# Minibinder variants against a Roseivirga STAS/SEC14 domain-containing protein

Target, a STAS/SEC14 domain-containing protein from Roseivirga (possibly one domain of it): MNIEVDFEERLNIVSGRISGELTREIAKHYFTEVGEIAASQSCNRVLTDVRDADINVTQDDMRTLAKELVQIGLSSSYRRAIVLREDVSVYKEWENHCFTAGHKNLRLFVDCDVAKEWLSGH

Starting minibinder: SLRDLIFFYLPEDDEIDSEVFIEDLEELIEMFKEVIEELEGEERENFKDSLKELEEILEKVRAGDLSKVSEWKRDFGFNAQKILSYEKRKAAQ

Predicted starting complex, target first:
Amino acid sequence: MNIEVDFEERLNIVSGRISGELTREIAKHYFTEVGEIAASQSCNRVLTDVRDADINVTQDDMRTLAKELVQIGLSSSYRRAIVLREDVSVYKEWENHCFTAGHKNLRLFVDCDVAKEWLSGH
Amino acid sequence: SLRDLIFFYLPEDDEIDSEVFIEDLEELIEMFKEVIEELEGEERENFKDSLKELEEILEKVRAGDLSKVSEWKRDFGFNAQKILSYEKRKAAQ
Repeated sequence: MNIEVDFEERLNIVSGRISGELTREIAKHYFTEVGEIAASQSCNRVLTDVRDADINVTQDDMRTLAKELVQIGLSSSYRRAIVLREDVSVYKEWENHCFTAGHKNLRLFVDCDVAKEWLSGH
Repeated sequence: SLRDLIFFYLPEDDEIDSEVFIEDLEELIEMFKEVIEELEGEERENFKDSLKELEEILEKVRAGDLSKVSEWKRDFGFNAQKILSYEKRKAAQ
């Protein structure tokens, strides 16, 4: 299974991981699951680990999906961290599309511990 | 420390002290130059791309262009993490 979403009660974060092929449809399914768990836990802090994902999305996919995030269940006020391998420029493009769509609490990380510390309020 | 510098540039805000940012960019650029000398292959080329990006940001900020400062602060924070990650890997060897 290439999507895992959990709630880390100790840190009060929704923790997700995507491995293998990451298409627009897989991303949308992932965000739907994140939104459902975030709502059920009353949590607005999300970690997404894509270090083992093989992203396969277009610029149009990213632009459209970023505009759909609120409808899917991710408020623009959510604090979100993406943990990625170094120099995967597509995630910088995703960050920019999200910013354009009003999601300005999204940041990119290469270190999971730094990401979790930032989510906790740094 | 490098970690403190990373967290300094992660918050979203519209304000920046351009002289401080220039100094921090110059410091990060020098760190990249030092690390690149130790790297090989694809990782070396990836760090060279980051260096070029940081140098372009520095040039623009020095010229008084602050039009993308929010994006550039995020780029700073991400690239500084690449140095931190390298140093952690090196220390573990």

All structures and binding effects described here were predicted by computation, not measured.

## Helix 4 and the target's strand

Phe78→Pro + Lys88→Arg, both in binder helix 4, came out far behind the starting design in the prediction. Phe78 had rested against the target's Leu84, Leu108, Phe109 and Val110, whereas proline reached only Leu108. Arg88 preserved the salt bridge to target Asp111. Proline, which covers little surface and disrupts helices, was the likelier culprit. The starting design remained the current lead.

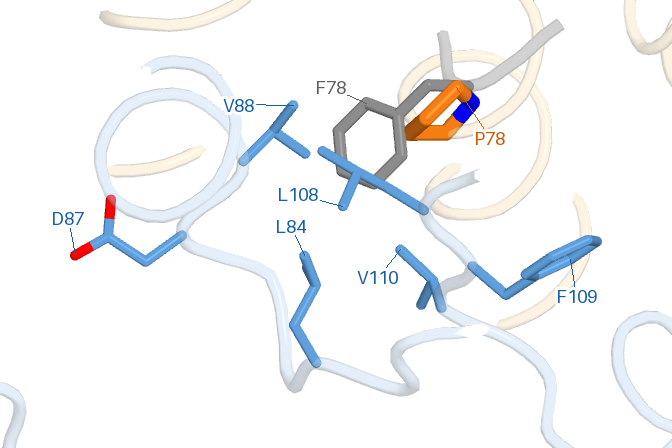
Phe78→Pro near target Leu84, Leu108, Phe109 and Val110, with the old side chain in gray, the new one in orange and target residues in blue. These views use one predicted model apiece and draw its polar contacts as dashes; the description keeps to bonds found in a majority of the models.

## Helix 1, the following loop and helix 4

With Phe7→Ile + Glu71→Lys, computed binding went down. In binder helix 1, Phe7 had lain across the target's Val114, Glu117, Trp118 and His122, and the smaller isoleucine kept only Glu117. Position 71, in helix 4, was marginal with either side chain, so the loss probably came from helix 1.

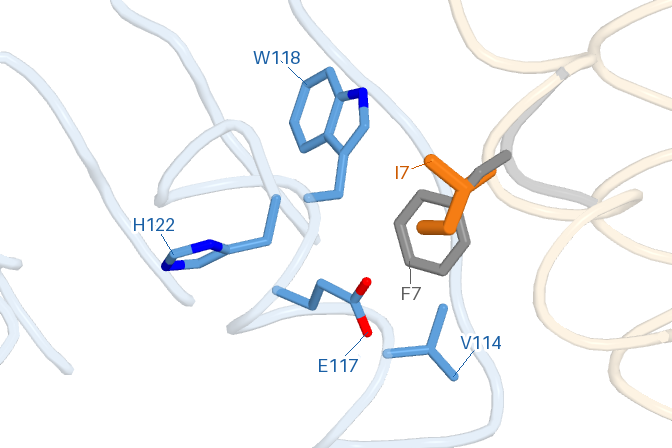
Phe7→Ile beside target Val114, Glu117, Trp118 and His122.

Glu12→Phe + Glu71→Tyr + Gln81→Ile fell far behind in the prediction, and the binder could not be placed reliably. Its Glu12, in the loop, and Glu71 had only skimmed the target. Gln81, in helix 4, had hydrogen-bonded to the backbone of target Leu108 and Val110. An isoleucine side chain cannot do that, which may explain the result.

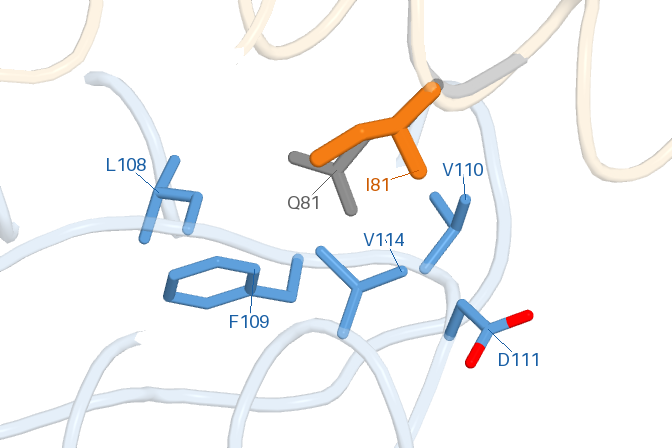
Gln81→Ile overlaid on the current lead's pose, near target Leu108, Phe109 and Val110.

Phe7→Ala alone lowered computed binding. Alanine made no lasting contact with the target helix that the ring had covered, and a new salt bridge from binder Lys88 to target Asp113 did not compensate. Position 7 appeared to need a side chain long enough to reach the surface around Trp118.

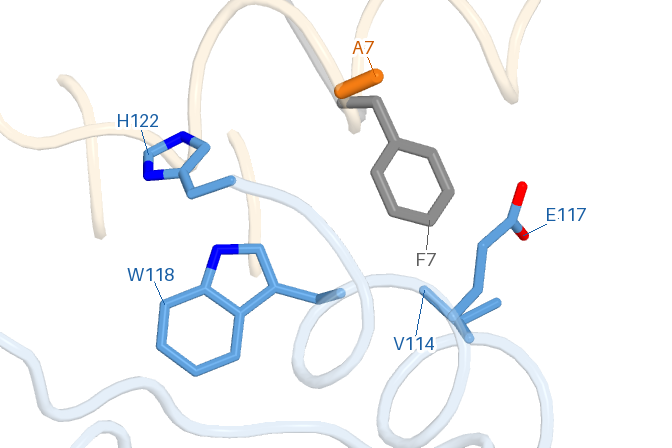
Phe7→Ala facing target Val114, Glu117, Trp118 and His122.

Pro11→Gly, in the loop after helix 1, sent computed binding down sharply and left the binding mode uncertain. Proline had only grazed target Arg107, so contacts did not explain the drop. Glycine's flexibility may have unsettled the neighboring Leu10 in this design.

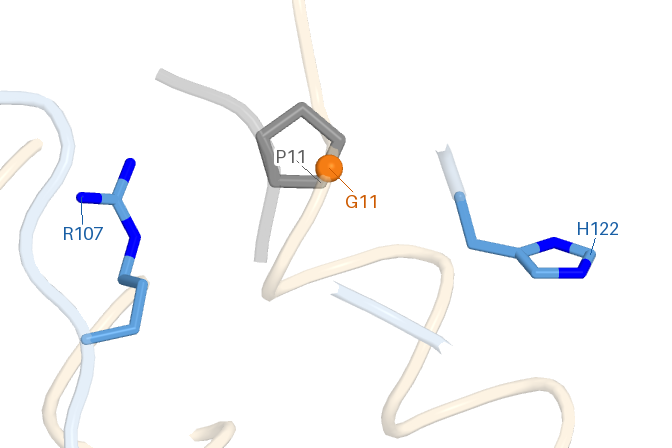
Pro11→Gly superimposed on the current lead's pose, with target Arg107 and His122.

## The faces around target Glu95 and Trp118

Glu53→Asn + Arg74→Val + Arg89→Pro came out far behind, with no dependable predicted complex. Glu53, in binder helix 3, had formed a salt bridge with target Lys92. Arg74, in helix 4, had formed one with target Glu95 while lying against Phe99 and Arg107. Both charges were removed, and although Arg89 had no regular target contact, proline there could have distorted helix 4. The causes could not be separated.

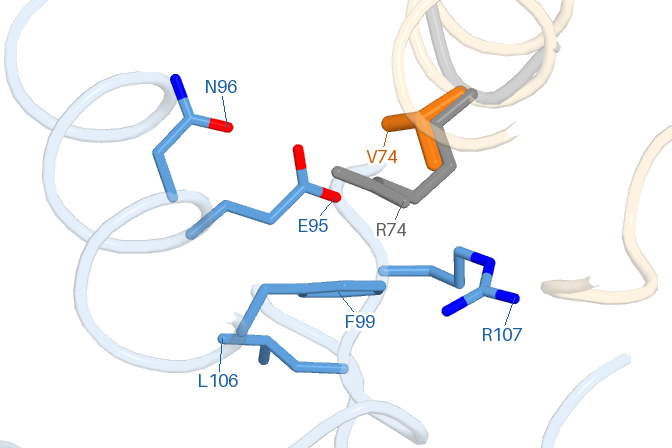
Arg74→Val placed on the current lead's pose, near target Glu95, Phe99 and Arg107.

Computed binding also dropped steeply for Leu10→Val + Arg74→Gln. At the end of helix 1, Leu10 had nestled against the target's Arg107, Phe109 and Trp118 and made a backbone hydrogen bond to Arg107. The shorter valine merely brushed Arg107. Gln74 still met Glu95 and Phe99 but had no charge for the salt bridge, so either mutation could have been costly.

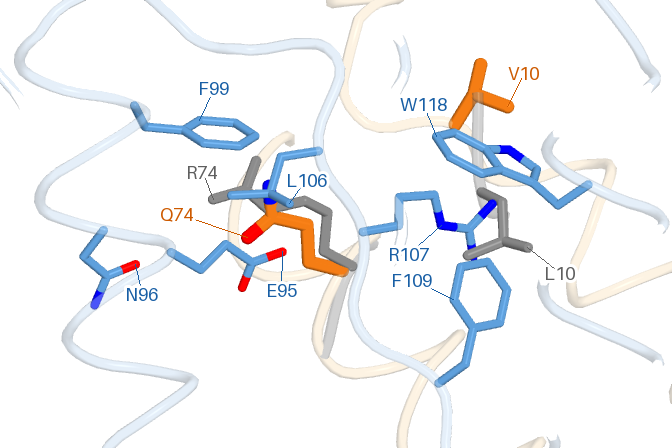
Leu10→Val + Arg74→Gln with target Glu95, Phe99, Arg107, Phe109 and Trp118.

Phe7→Tyr + Arg89→Met trailed the current lead in the prediction. Tyrosine retained the target's Val114, Trp118 and His122 and hydrogen-bonded to Glu117, while binder position 89 stayed out of the interface. These contacts offered no clear reason for the decline.

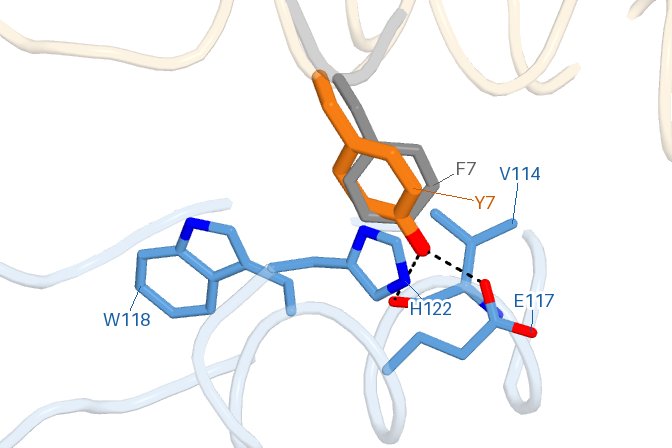
Tyrosine replacing Phe7 next to target Val114, Glu117, Trp118 and His122.

For Asp75→Ile + Ser85→Val, both in helix 4, computed binding went down. Valine settled against target Val110 and Asp111, where serine had hardly reached Val110. Isoleucine, however, gave up the salt bridge from Asp75 to target Lys92, a loss that plausibly outweighed the added nonpolar contact.

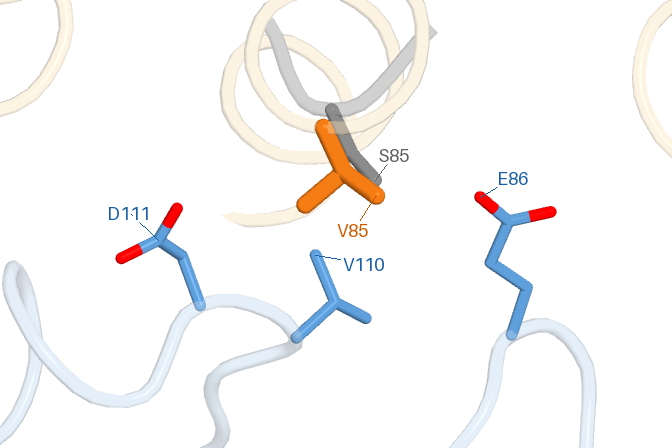
Ser85→Val beside target Val110 and Asp111.

Phe7→Leu + Asn46→Asp + Trp72→Tyr finished far behind in the prediction. Leucine held target Glu117 and Trp118 but lost Val114 and His122. Asp46, in helix 3, put a negative charge against target Asp87, which the neutral asparagine had only skimmed, and repulsion probably contributed. Binder position 72 had no regular target contact either way, though shrinking it might have affected the fold.

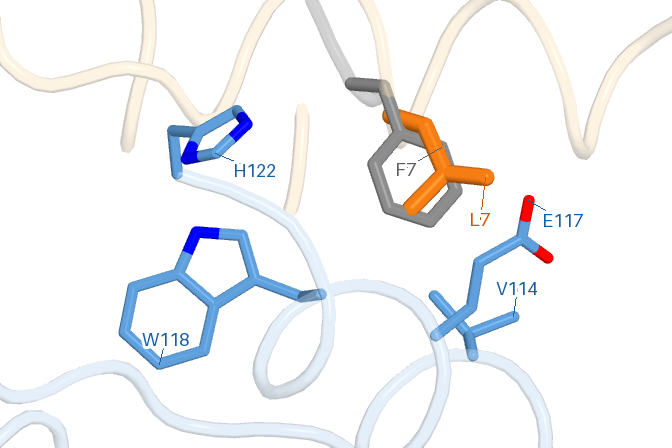
Phe7→Leu near target Val114, Glu117, Trp118 and His122.

Arg74→Gln by itself brought a large fall in computed binding. This time glutamine held none of the contacts with target Glu95, Phe99 and Arg107, and binder Gln81 shifted its backbone hydrogen bond from Leu108 to Asp111. Arginine likely suited the site because its long stem could lie against Phe99 while its charged tip paired with Glu95.

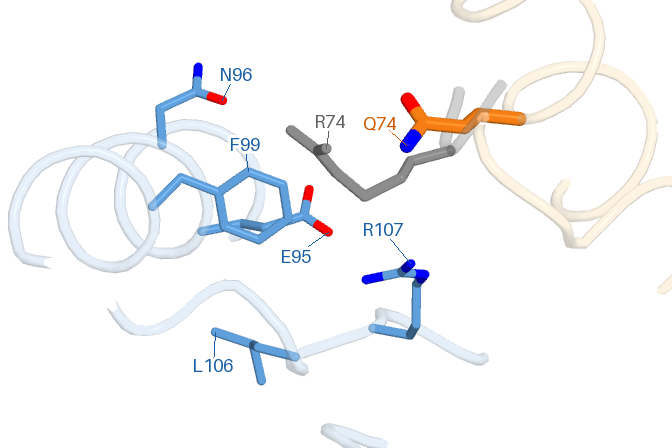
Arg74→Gln facing target Glu95, Phe99 and Arg107.

## Along target residues 107 to 111

Leu10→Ala + Asn46→Leu + Gln81→Ser came out far behind in the prediction. Ala10 kept the backbone hydrogen bond to target Arg107 but lost the side-chain packing with Arg107, Phe109 and Trp118. Ser81 was apparently too short to hydrogen-bond to the target backbone, and Leu46 sat clear of the target. Shortening positions 10 and 81 together probably loosened the hold around Phe109.

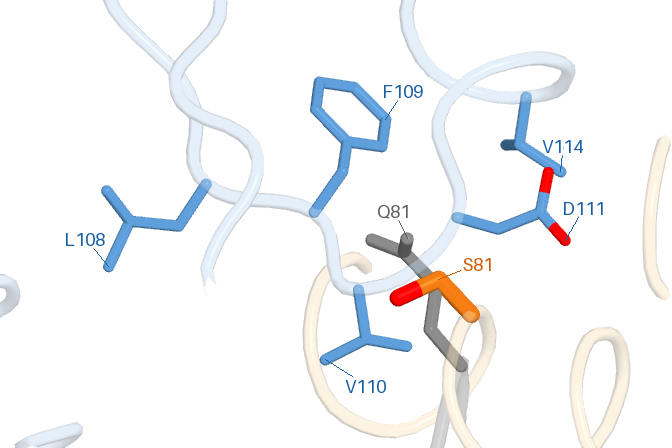
Gln81→Ser alongside target Leu108, Phe109 and Val110.

With Glu53→Asp + Ser85→Leu, computed binding went up. Leucine gave helix 4 a firmer nonpolar contact with target Val110 than serine had. The shorter Asp53 lost the salt bridge to target Lys92, but binder Glu71 formed one instead. Leu85 was a plausible source of the gain, although it was not tested alone. This variant became the current lead.

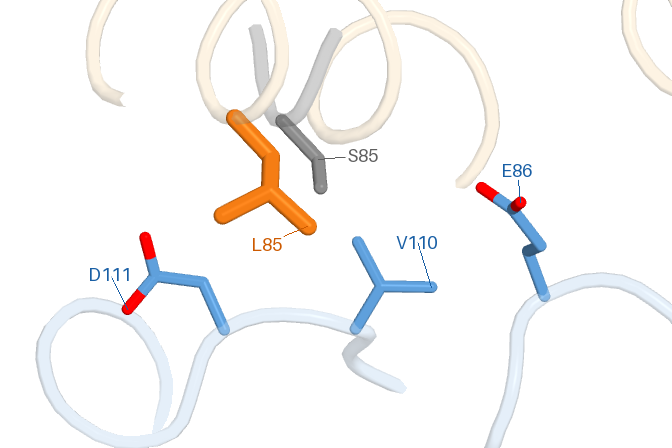
Ser85→Leu near target Glu86, Val110 and Asp111.

Phe7→Met + Phe78→Leu + Gln81→Asn moved ahead of that design in the prediction and replaced it as the current lead. Asn81 hydrogen-bonded to the backbone of target Val110 and Asp111, where glutamine had used Leu108 and Val110, and binder Lys82 came to rest on Val110. Met7 kept only Glu117 and Trp118, Leu78 kept only Leu108 and Phe109, and the Glu71 salt bridge disappeared.

The shorter amide may have seated helix 4 better on the target loop, but no mutation could be credited individually. Met7 touched the same residues that Leu7 had, so those contacts alone did not account for the outcome.

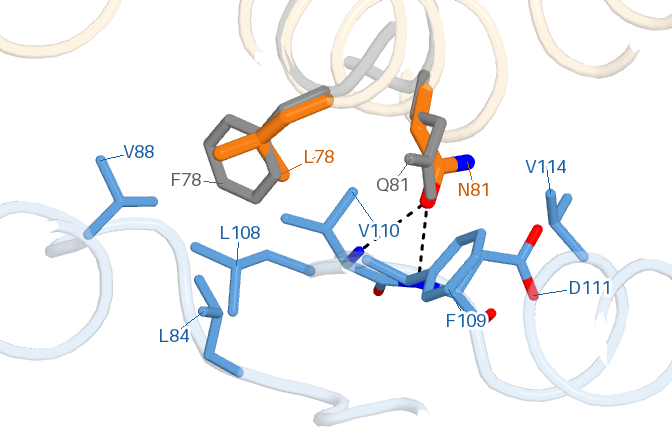
Phe78→Leu + Gln81→Asn along target Leu108, Phe109, Val110 and Asp111.

Pro11→Gly, now made in this altered background, raised computed binding and was carried forward. Glycine still only grazed target Arg107, but binder Leu10 gained a backbone hydrogen bond to target Trp118. A more flexible loop may have allowed that bond. The same mutation had been very damaging in the starting design, so its effect evidently depended on the rest of the binder.

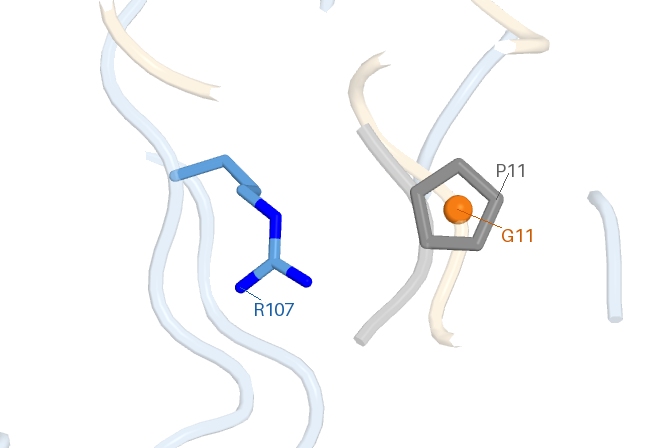
Pro11→Gly beside target Arg107.

## The interface rim and helix 4

Ile6→Met + Glu71→Leu left computed binding essentially unchanged, and the current lead was retained. In helix 1, methionine made fuller contact with target Val114 than isoleucine had, while binder Arg3 lost its packing against Glu117. Leu71 only brushed target Lys92, on which glutamate had rested. These changes either mattered little or canceled out.

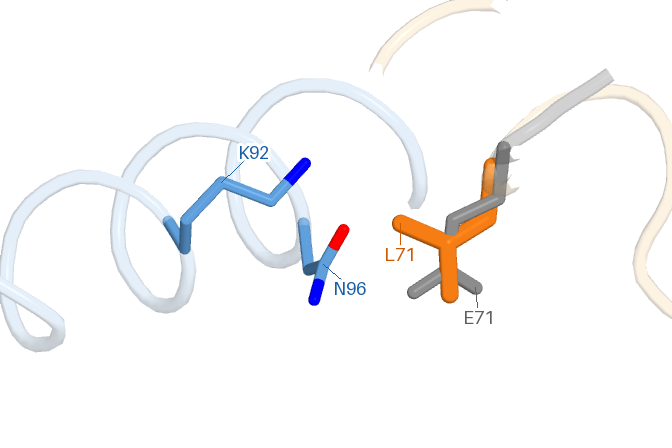
Glu71→Leu near target Lys92 and Asn96.

Arg74→Gly came out behind in the prediction. The Glu95 salt bridge and the packing with target Phe99 and Arg107 vanished, and binder Leu10 lost its backbone hydrogen bond to Arg107. As with glutamine, removing the arginine seemed to cost more than any relief from its closeness to the target's positive charges, here Lys92.

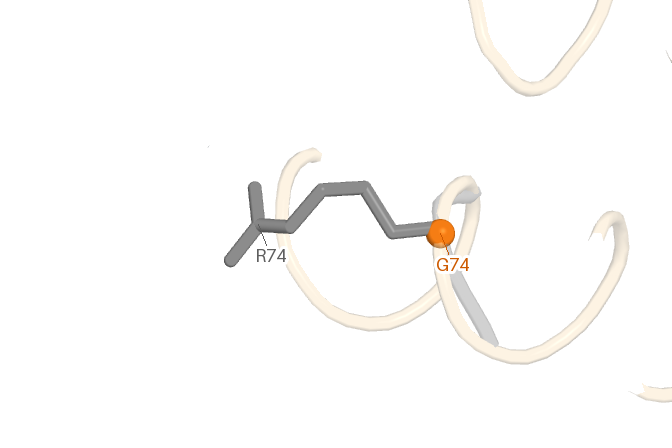
Arg74→Gly with the earlier binder overlaid on the variant's pose and no target residue near enough to draw.

Leu78→Phe came out about level in the prediction and was not adopted. The ring regained target Leu84 and Val110 in addition to Leu108 and Phe109, without apparent benefit. Either hydrophobic side chain seemed adequate, which suggested that the earlier three-mutation gain owed more to Met7 or Asn81 than to Leu78.

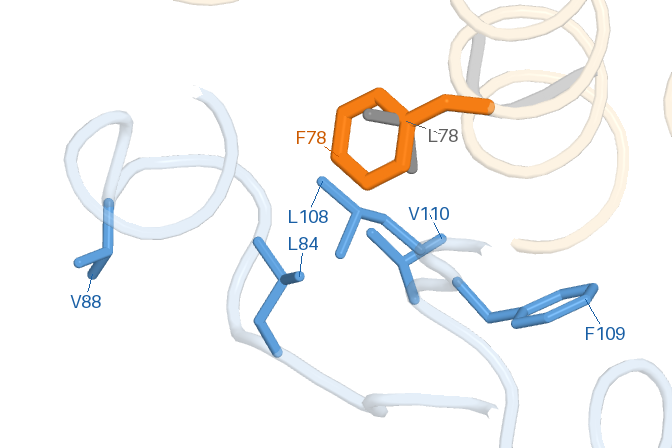
Leu78→Phe among target Leu84, Leu108, Phe109 and Val110.

Leu10→Tyr + Leu78→Asp + Asn81→Phe cut computed binding drastically, and no trustworthy placement emerged. Aspartate brought a charge to the position that had covered target Leu108 and Phe109. Phenylalanine could not make Asn81's hydrogen bonds, and tyrosine may have been too bulky for Leu10's site by Arg107 and Phe109. Any of these could have been responsible.

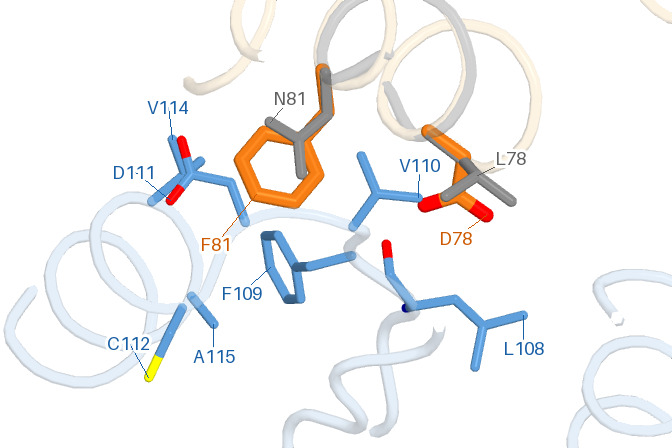
Leu78→Asp + Asn81→Phe overlaid on the current lead's pose, near target Leu108, Phe109, Val110 and Asp111.

## The final interface

The best design combined Phe7→Met + Pro11→Gly + Glu53→Asp + Phe78→Leu + Gln81→Asn + Ser85→Leu. It came out far ahead of the start in the prediction, with a confidently modeled interface.

Final minibinder: SLRDLIMFYLGEDDEIDSEVFIEDLEELIEMFKEVIEELEGEERENFKDSLKDLEEILEKVRAGDLSKVSEWKRDFGLNANKILLYEKRKAAQ

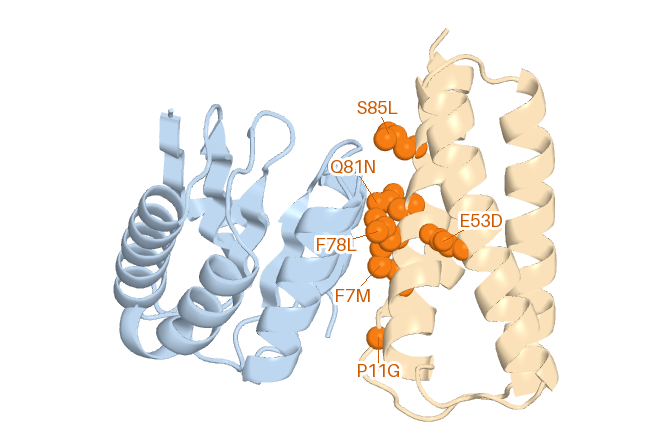
The final complex, with the target in pale blue, the binder in pale orange and side chains that differ from the start as orange spheres.

The predictions favored a binder that covered the target's Arg107 to Asp111 stretch with nonpolar side chains while hydrogen-bonding to its backbone. That meant leucine at binder position 10, leucine or phenylalanine at 78, and an amide at 81, with asparagine in the best design. Leucine at 85, against target Val110, and methionine at 7, against Trp118, each arrived in an improved variant, though neither was tested alone.

Among the charged residues, binder Arg74 had the clearest support, pairing with target Glu95 and lying against Phe99. The best design also kept salt bridges from binder Asp75 to target Lys92, from Arg3 to Glu117, and from Lys88 to Asp111 and Asp113.

The predictions disfavored removing Arg74 or trimming position 7 to alanine. With less certainty, because these came in combinations, they disfavored shortening Leu10, losing the amide at 81, putting proline in helix 4, and placing an acid at 78 or beside target Asp87. Glycine at 11 was favored only once the other mutations were in place.